Interviewer: The target is a tRNA-splicing endonuclease subunit Sen15 domain-containing protein from Calliphoridae.

Target sequence: MKFLTVIDDFKKLGCNQQAQCAVACRIYLDLILDKKYSSVDKCYDNSLQLLFFKAENIEKKKFIILPSLIVQELDLDIVNKLKRKELNDGSFLLALCDTSSNILYYRLFED

Starting antibody Fv, with heavy (HC) and light (LC) chains each numbered sequentially: VH: EVQLVQSGAEVKKPGESLKISCKGSGYTFTDYNMHWVRQAPGQRLEWMGSIDTDTGKPAYNQKFKDRFVFSLDTSVSTAYLQISSLKAEDTAVYYCARENLTGLDYWGQGTTVTVSS VL: DIQMTQSPSSVSASVGDRVTITCSASQGIYGLLNWYQQKPGKAPKLLIYHANNLQSGVPSRFSGSGSGTDFTLTISSLQPEDFATYYCQYIGFGPPTFGGGTKLEIK

Here is the predicted structure of the unmutated complex.
Amino acid sequence: MKFLTVIDDFKKLGCNQQAQCAVACRIYLDLILDKKYSSVDKCYDNSLQLLFFKAENIEKKKFIILPSLIVQELDLDIVNKLKRKELNDGSFLLALCDTSSNILYYRLFED
Amino acid sequence: EVQLVQSGAEVKKPGESLKISCKGSGYTFTDYNMHWVRQAPGQRLEWMGSIDTDTGKPAYNQKFKDRFVFSLDTSVSTAYLQISSLKAEDTAVYYCARENLTGLDYWGQGTTVTVSS
Amino acid sequence: DIQMTQSPSSVSASVGDRVTITCSASQGIYGLLNWYQQKPGKAPKLLIYHANNLQSGVPSRFSGSGSGTDFTLTISSLQPEDFATYYCQYIGFGPPTFGGGTKLEIK
Repeated sequence: MKFLTVIDDFKKLGCNQQAQCAVACRIYLDLILDKKYSSVDKCYDNSLQLLFFKAENIEKKKFIILPSLIVQELDLDIVNKLKRKELNDGSFLLALCDTSSNILYYRLFED
Repeated sequence: EVQLVQSGAEVKKPGESLKISCKGSGYTFTDYNMHWVRQAPGQRLEWMGSIDTDTGKPAYNQKFKDRFVFSLDTSVSTAYLQISSLKAEDTAVYYCARENLTGLDYWGQGTTVTVSS
Repeated sequence: DIQMTQSPSSVSASVGDRVTITCSASQGIYGLLNWYQQKPGKAPKLLIYHANNLQSGVPSRFSGSGSGTDFTLTISSLQPEDFATYYCQYIGFGPPTFGGGTKLEIK
């Protein structure tokens, strides 16, 4: 698996904002290398302008994971639109990359 | 164990050409890109470019696009750096390095090139 | 292209000292910064990836921190084998670039 290919994949999906692509790359690597998810699919919704991951952990539990910078405002209306479009039994997680390059995960929405 | 083994030192005259090899072992060669990094005596590391080991497509630092050619022989898990029309300023150590998700995680031992009249 | 500036260019320290080395980027790089150690006559070795992640097999006395444009490498208790030159590297969008290096000399 090749680091520069991971960055390029986000650009090929249609995301042109370097900050979002960099944050998404950092979080993708954390999911694979540290959190050891069994699969992580890179996704981009053009109409919502939203990068996200469809992921499955080692226990086969499904997640929708939203990468974000901690200083960036989260538009919950856009996130709710994604939830309705990606009708899916998995949990929604917000993955925040803070200004010190730490990554924090928060569950969104109750089951 | 992952290893990158480079060809031996070269002493050349200006105008000559050379080809440095970098053989990878202990991993699937085509799963990781190969980078070339130059270090002139007493100088910083300088990124020359990379090659996609699966497709063979190179990406060059603009400074090195003219006289430097990256190539592969995947049947023997080997990357090559060819330098033509050698100049005195090409005197340096040339490293190959494997690109992993974390960065350049394994490096060859370096190939010392001396270009002098 | 992103330019990397390291400081200091050299530092002398004693075994057991805490040493910090800094690296500044010409623009925000979102933590896409690695640190390498290079001993004389040897190839570089990856120490820290993406600002603050310790590469496998690297002693825990090494740590990285920073954000935006400013990053540091810290050695918490200097050992004799830490005598080397240290390089930061941006690897992300556009060409990868190395800093000028910081030579660490052990007294």

Designer: None of these binders has been made or tested, so all structures and outcomes are computed, not measured.

Interviewer: The first step changes LC glycine 31 to isoleucine and LC tyrosine 49 to aspartate. What happens?

Designer: Gly31, in CDR-L1, grazes target Arg26 and Ser101, while framework Tyr49 brushes target Leu33. The pair is predicted to be harmful, and no reliable pose emerges. Either replacement could be responsible, so the starting antibody remains the working design.

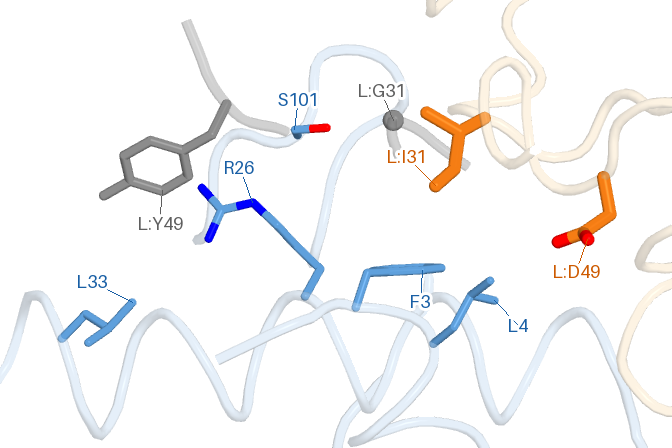
LC Gly31 to isoleucine and Tyr49 to aspartate, with old side chains gray, new ones orange, and target residues including Arg26, Leu33 and Ser101 blue. Only one of the repeated predictions is pictured each time, with dashes for its possible hydrogen bonds; some don't hold up in repeat predictions, and the text doesn't count them.

Interviewer: What about HC leucine 101 to phenylalanine?

Designer: This CDR-H3 leucine rests against target Met1, Leu29 and Leu33. Predicted binding is reduced, and the antibody's placement becomes uncertain. The patch is hydrophobic, but a rigid ring may fit it poorly, so leucine stays.

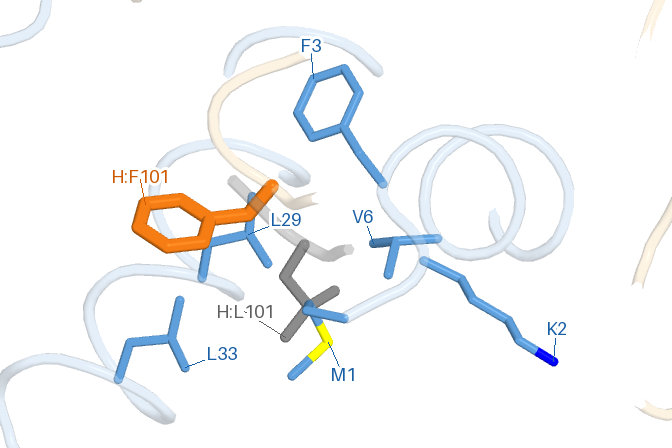
HC Leu101 to phenylalanine, with target Met1, Leu29 and Leu33.

Interviewer: And HC asparagine 33 to aspartate?

Designer: Asn33, in CDR-H1, lies along target Lys2 and hydrogen-bonds to it. The variant is predicted to bind more weakly, with no dependable pose, and is dropped. HC Asp52 already forms a salt bridge with that lysine, so another negative charge nearby may bring more repulsion than attraction.

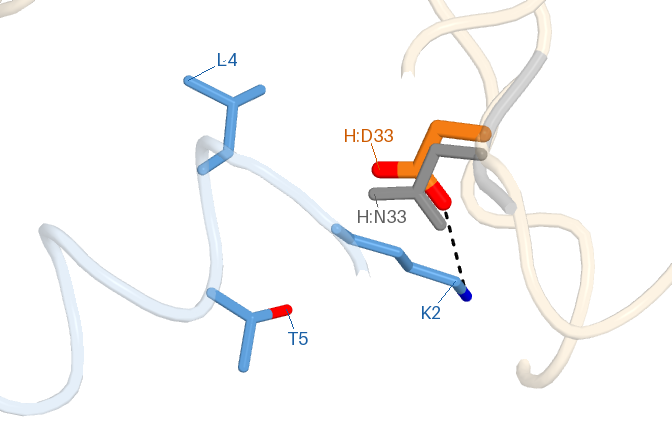
HC Asn33 to aspartate, with target Lys2, Leu4 and Thr5.

Interviewer: How does HC leucine 101 to threonine fare?

Designer: It replaces the side chain covering target Met1, Leu29 and Leu33, and is computed to be unfavorable. The complex is too uncertain to read contacts from, but threonine is probably too short and polar for this patch. We keep leucine.

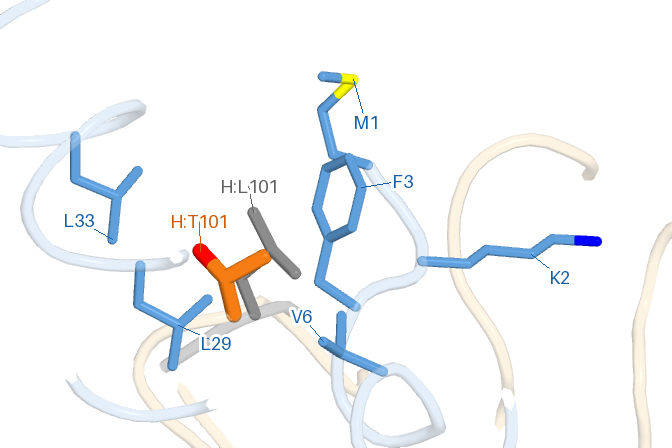
HC Leu101 to threonine, beside target Met1, Leu29 and Leu33.

Interviewer: Suppose we change LC tyrosine 49 to isoleucine.

Designer: The tyrosine only skims target Leu33. Replacing it is predicted to be harmful and leaves the pose unresolved. So faint a contact doesn't explain the result, though the ring might support neighboring loops. Tyrosine stays.

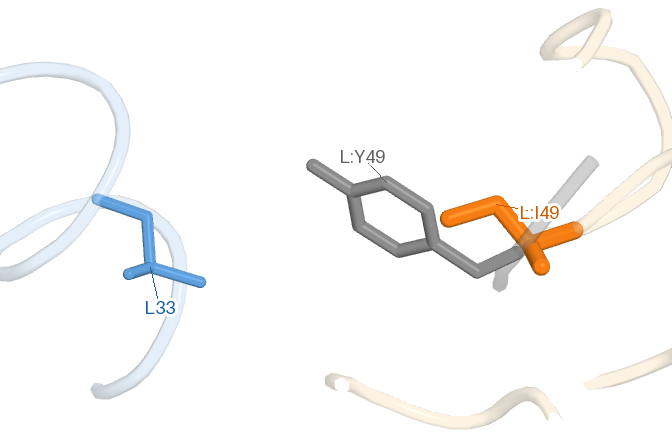
LC Tyr49 to isoleucine, with target Leu33.

Interviewer: What does HC glutamate 99 to glutamine do?

Designer: Glu99, in CDR-H3, hydrogen-bonds to the backbone of target Phe3 and Leu4 and leans against Leu4. Predicted binding is reduced, with no trustworthy pose. Glutamine has nearly the same shape but is neutral, which suggests the negative charge matters. The working design keeps glutamate.

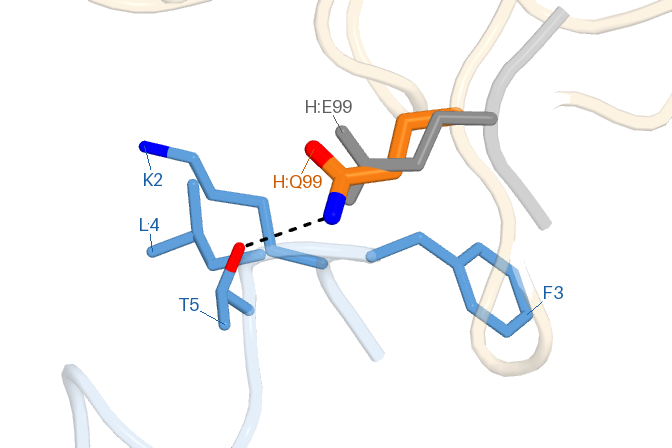
HC Glu99 to glutamine, with target Phe3, Leu4 and Thr5.

Interviewer: And HC leucine 101 to tyrosine?

Designer: Again the contacts at stake are target Met1, Leu29 and Leu33. This variant is predicted to bind more weakly and has no clear placement, so it is set aside. With two aromatics and a small polar residue all falling short, the site seems to prefer leucine's size and aliphatic shape.

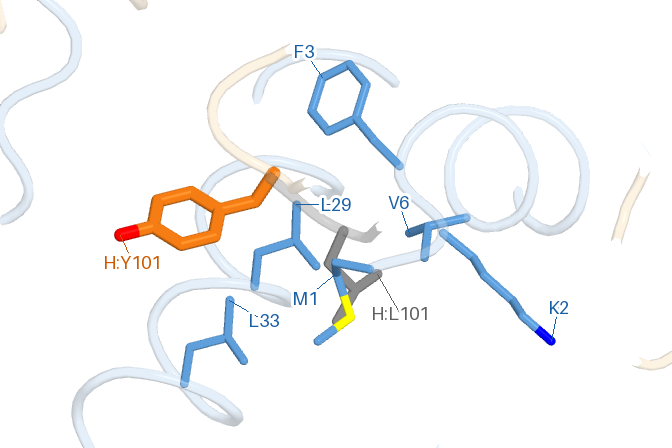
HC Leu101 to tyrosine, near target Met1, Leu29 and Leu33.

Interviewer: Next door, what about HC asparagine 100 to tyrosine?

Designer: Asn100 has only glancing contact with target Met1 and Phe3. Predicted binding is essentially unchanged. Tyrosine brushes those residues and Leu33 too, apparently without settling against any of them. It is not carried forward.

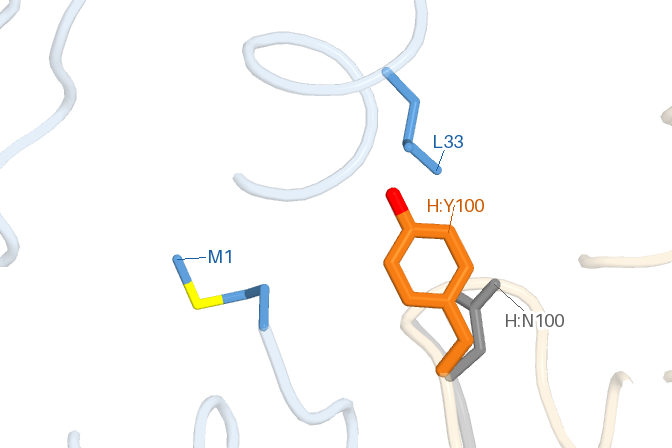
HC Asn100 to tyrosine, with target Met1 and Leu33.

Interviewer: What comes of LC proline 96 to tyrosine?

Designer: This CDR-L3 proline makes no lasting contact with the target. The replacement is predicted to be helpful and joins the working design. Tyrosine just reaches target Leu4, which hardly accounts for the gain. It might also fill space where HC and LC meet, steadying their loops.

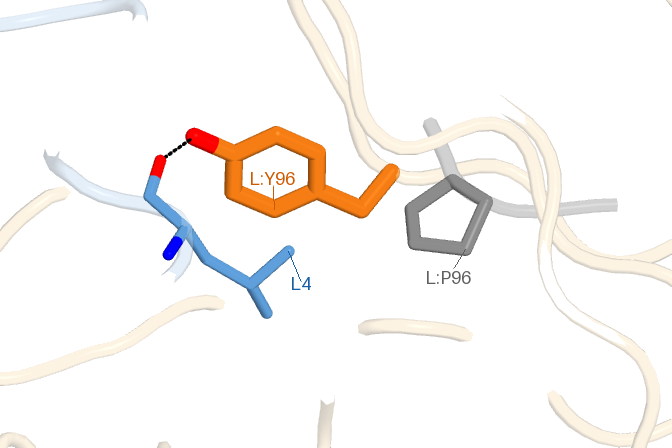
LC Pro96 to tyrosine, with target Leu4.

Interviewer: Then LC tyrosine 96 to alanine?

Designer: That removes the ring grazing target Leu4, and predicted binding is reduced. Alanine has no sustained target contact, and LC Leu32 loses its contact with target Ala22. The benefit therefore seems to come from tyrosine's side chain, rather than simply from removing proline. Tyr96 stays.

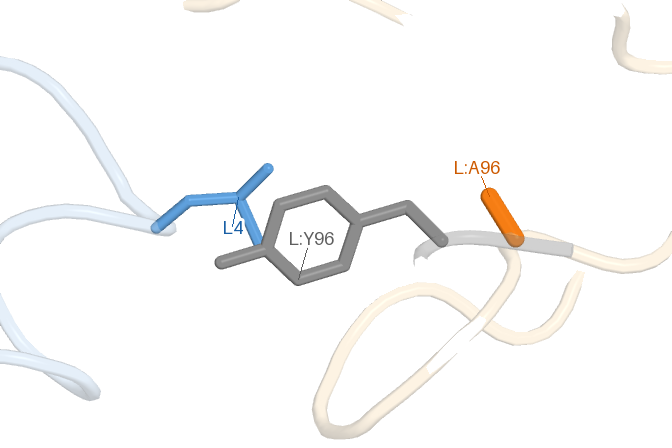
LC Tyr96 to alanine, with target Leu4.

Interviewer: How about LC histidine 50 to leucine?

Designer: In the working design, this CDR-L2 histidine sits against target Leu29. The variant is predicted to bind more tightly, so we adopt it. Leucine nestles against target Cys25 and Arg26, with a backbone hydrogen bond to Arg26. A nonpolar side chain may better suit the cysteine and the arginine's hydrocarbon stem.

Other contacts rearrange as well. HC Asp31 and Tyr32 engage target Phe3 as HC Glu99 releases it, LC Leu32 meets target Gln18, and HC Asn33 no longer lies along target Lys2. The gain may not be purely local.

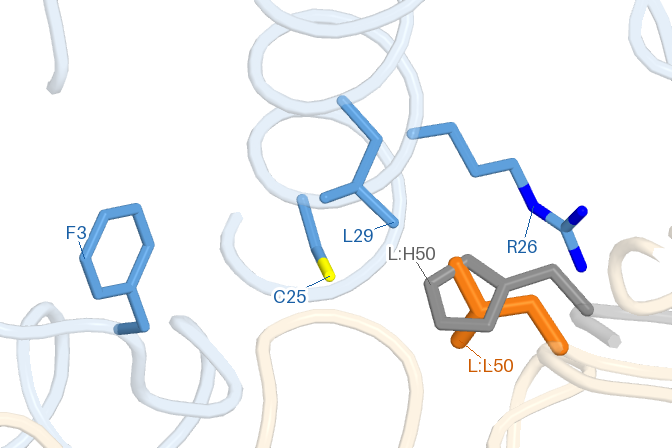
LC His50 to leucine, with target Cys25, Arg26 and Leu29.

Interviewer: What if LC leucine 50 to tryptophan comes with LC tyrosine 90 to threonine?

Designer: Leu50 contacts target Cys25 and Arg26, and Tyr90, in CDR-L3, hydrogen-bonds to target Gln18. Together the replacements are computed to be unfavorable, and neither is kept. Tryptophan lies against Arg26 and Leu29, while threonine loses the Gln18 bond. The antibody shifts, and HC Asp31 and Tyr32 let go of target Phe3. The added bulk, the missing bond or both could be the cause.

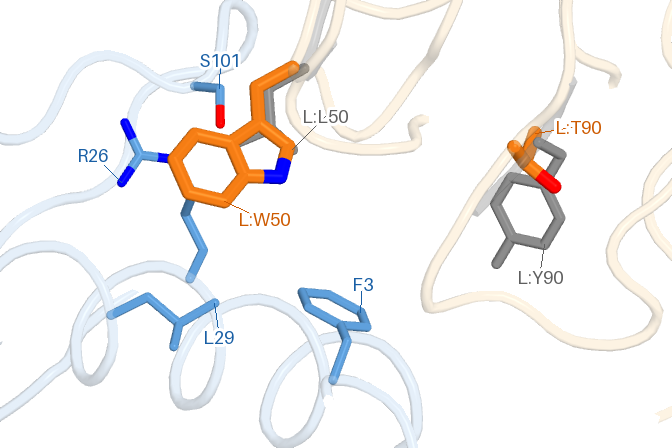
LC Leu50 to tryptophan and Tyr90 to threonine, with the old binder overlaid on the new pose, near target Phe3, Arg26 and Leu29.

Interviewer: And HC threonine 53 to lysine with LC glycine 92 to proline?

Designer: Thr53, in CDR-H2, hydrogen-bonds to target Lys2, and Gly92, in CDR-L3, lightly contacts target Ile7 and Gln18. Predicted binding is sharply reduced, with no credible pose, so both are discarded. Lysine could repel Lys2 and proline could distort its loop, but this step cannot separate the two.

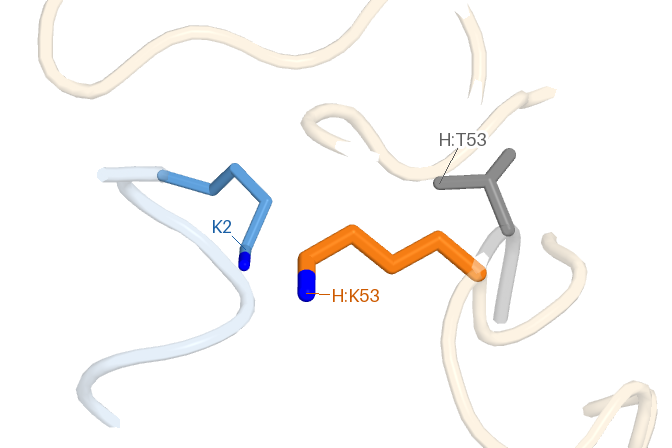
HC Thr53 to lysine, with target Lys2.

Interviewer: What does LC glycine 31 to phenylalanine do?

Designer: Gly31 now only brushes target Arg26. The replacement is predicted to be harmless but no real help, so it is left out. The ring lies against target Ala22, Val23, Arg26, Cys97 and Ser101, and hydrogen bonds form from LC Asn53 to Arg26 and from LC Ser67 to the target's Thr99 backbone. However, LC Leu50 loses its Cys25 contact and Arg26 bond, and HC Asp31 loses its backbone bond to target Phe3. Gains and losses may cancel.

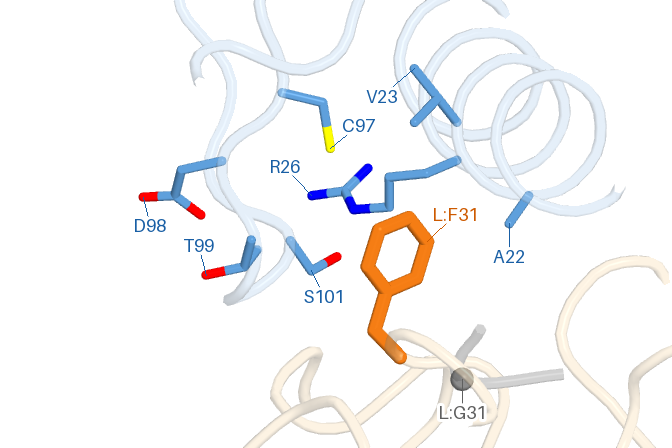
LC Gly31 to phenylalanine, with target Ala22, Val23, Arg26, Cys97 and Ser101.

Interviewer: What about HC aspartate 52 to asparagine?

Designer: Asp52, in CDR-H2, makes the salt bridge to target Lys2. The variant is predicted to bind far more weakly. Asparagine is almost the same size yet scarcely contacts the lysine, so the charge pairing is probably what counts. Aspartate stays.

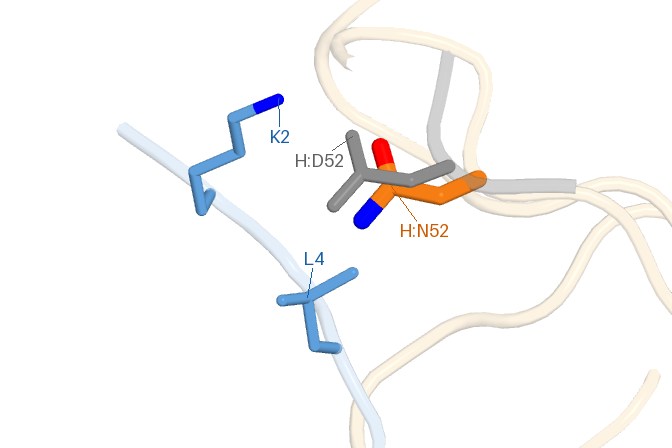
HC Asp52 to asparagine, with target Lys2 and Leu4.

Interviewer: And LC tyrosine 30 to isoleucine?

Designer: This CDR-L1 ring rests on target Gln18 and Ala19. The replacement is computed to be unfavorable and is not kept. The pose moves, bringing isoleucine against target Ala22 and Val23, with a backbone hydrogen bond to Ser101. HC Glu99 trades a backbone bond at target Thr5 for one at Phe3, which HC Asp31 and Tyr32 release. The broad ring may help hold the antibody in position along the helix.

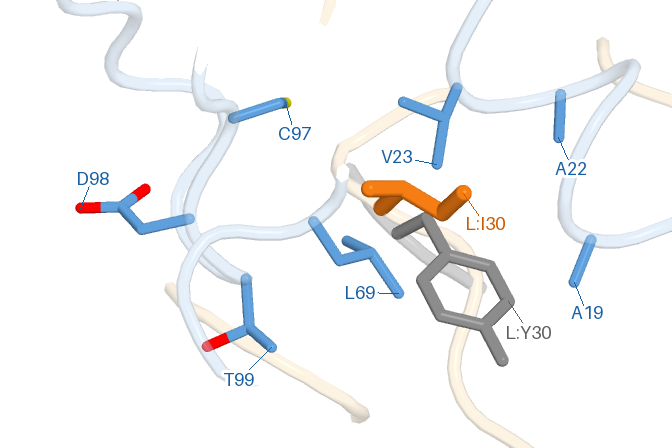
LC Tyr30 to isoleucine, with the old binder overlaid on the new pose, near target Ala19, Ala22 and Val23.

Interviewer: What happens with HC glutamate 99 to aspartate plus LC glycine 31 to phenylalanine?

Designer: Glu99 now lies against target Leu4 and Thr5, hydrogen-bonding to Thr5's backbone and side chain, while Gly31 grazes target Arg26. Predicted binding is improved, and both enter the working design. Aspartate keeps the charge and the Leu4 contact but gives up Thr5. Phenylalanine settles against target Ala22, Arg26 and Cys97. Backbone bonds from LC Leu50 to Arg26 and from LC Phe93 to target Gln18 disappear.

Phenylalanine alone made little difference, so the shorter acid appears to contribute, perhaps by letting the antibody seat more comfortably. The contacts don't establish that, and aspartate is never tried alone.

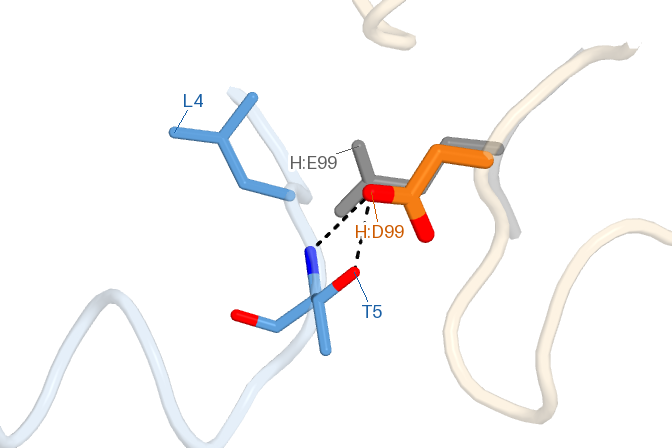
HC Glu99 to aspartate, with target Leu4 and Thr5.

Interviewer: Which design is best overall?

Designer: This one, carrying HC Asp99 and LC Phe31, Leu50 and Tyr96. It is predicted to bind much more tightly than the start, though the modelled interface is only moderately certain.

Final sequences: VH: EVQLVQSGAEVKKPGESLKISCKGSGYTFTDYNMHWVRQAPGQRLEWMGSIDTDTGKPAYNQKFKDRFVFSLDTSVSTAYLQISSLKAEDTAVYYCARDNLTGLDYWGQGTTVTVSS VL: DIQMTQSPSSVSASVGDRVTITCSASQGIYFLLNWYQQKPGKAPKLLIYLANNLQSGVPSRFSGSGSGTDFTLTISSLQPEDFATYYCQYIGFGPYTFGGGTKLEIK

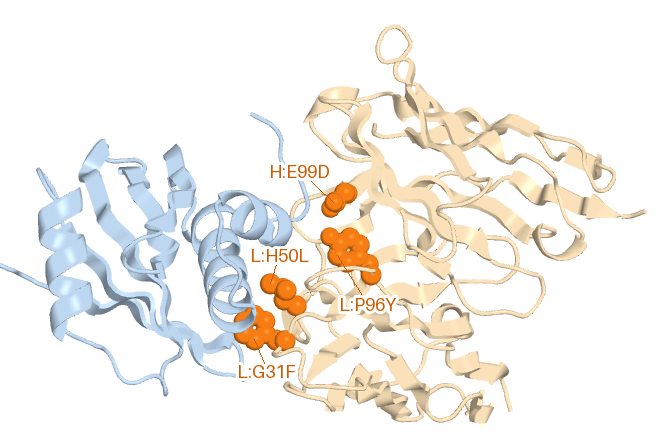
The whole final complex, with the target pale blue, the binder pale orange and side chains that differ from the start as orange spheres.

Interviewer: So what does this target want from a binder?

Designer: Around target Lys2, the predictions favor a negative charge at HC Asp52, flanked by neutral hydrogen-bonding partners at HC Asn33 and Thr53. They favor an acid at HC 99 beside target Leu4, and leucine at HC 101 against target Phe3, Leu29 and Leu33.

Along the target's helices, they favor LC Tyr30 over Gln18 and Ala19, and LC Leu50 against Arg26. LC Phe31 fits beside Ala22 and Cys97, with a predicted gain only alongside HC Asp99. Tyrosine is preferred at LC 49 and 96 despite modest direct contact. LC Tyr90 bonds to target Gln18, and LC Leu32 and Phe93 cover target Ile7 and Gln18, though none of these is varied alone.

The predictions argue against neutralizing HC 52 or 99, adding an acid at HC 33, putting an aromatic or small polar residue at HC 101, or removing the rings at LC 30, 49 and 96. Extra contacts alone do not ensure tighter predicted binding, especially when they displace existing ones.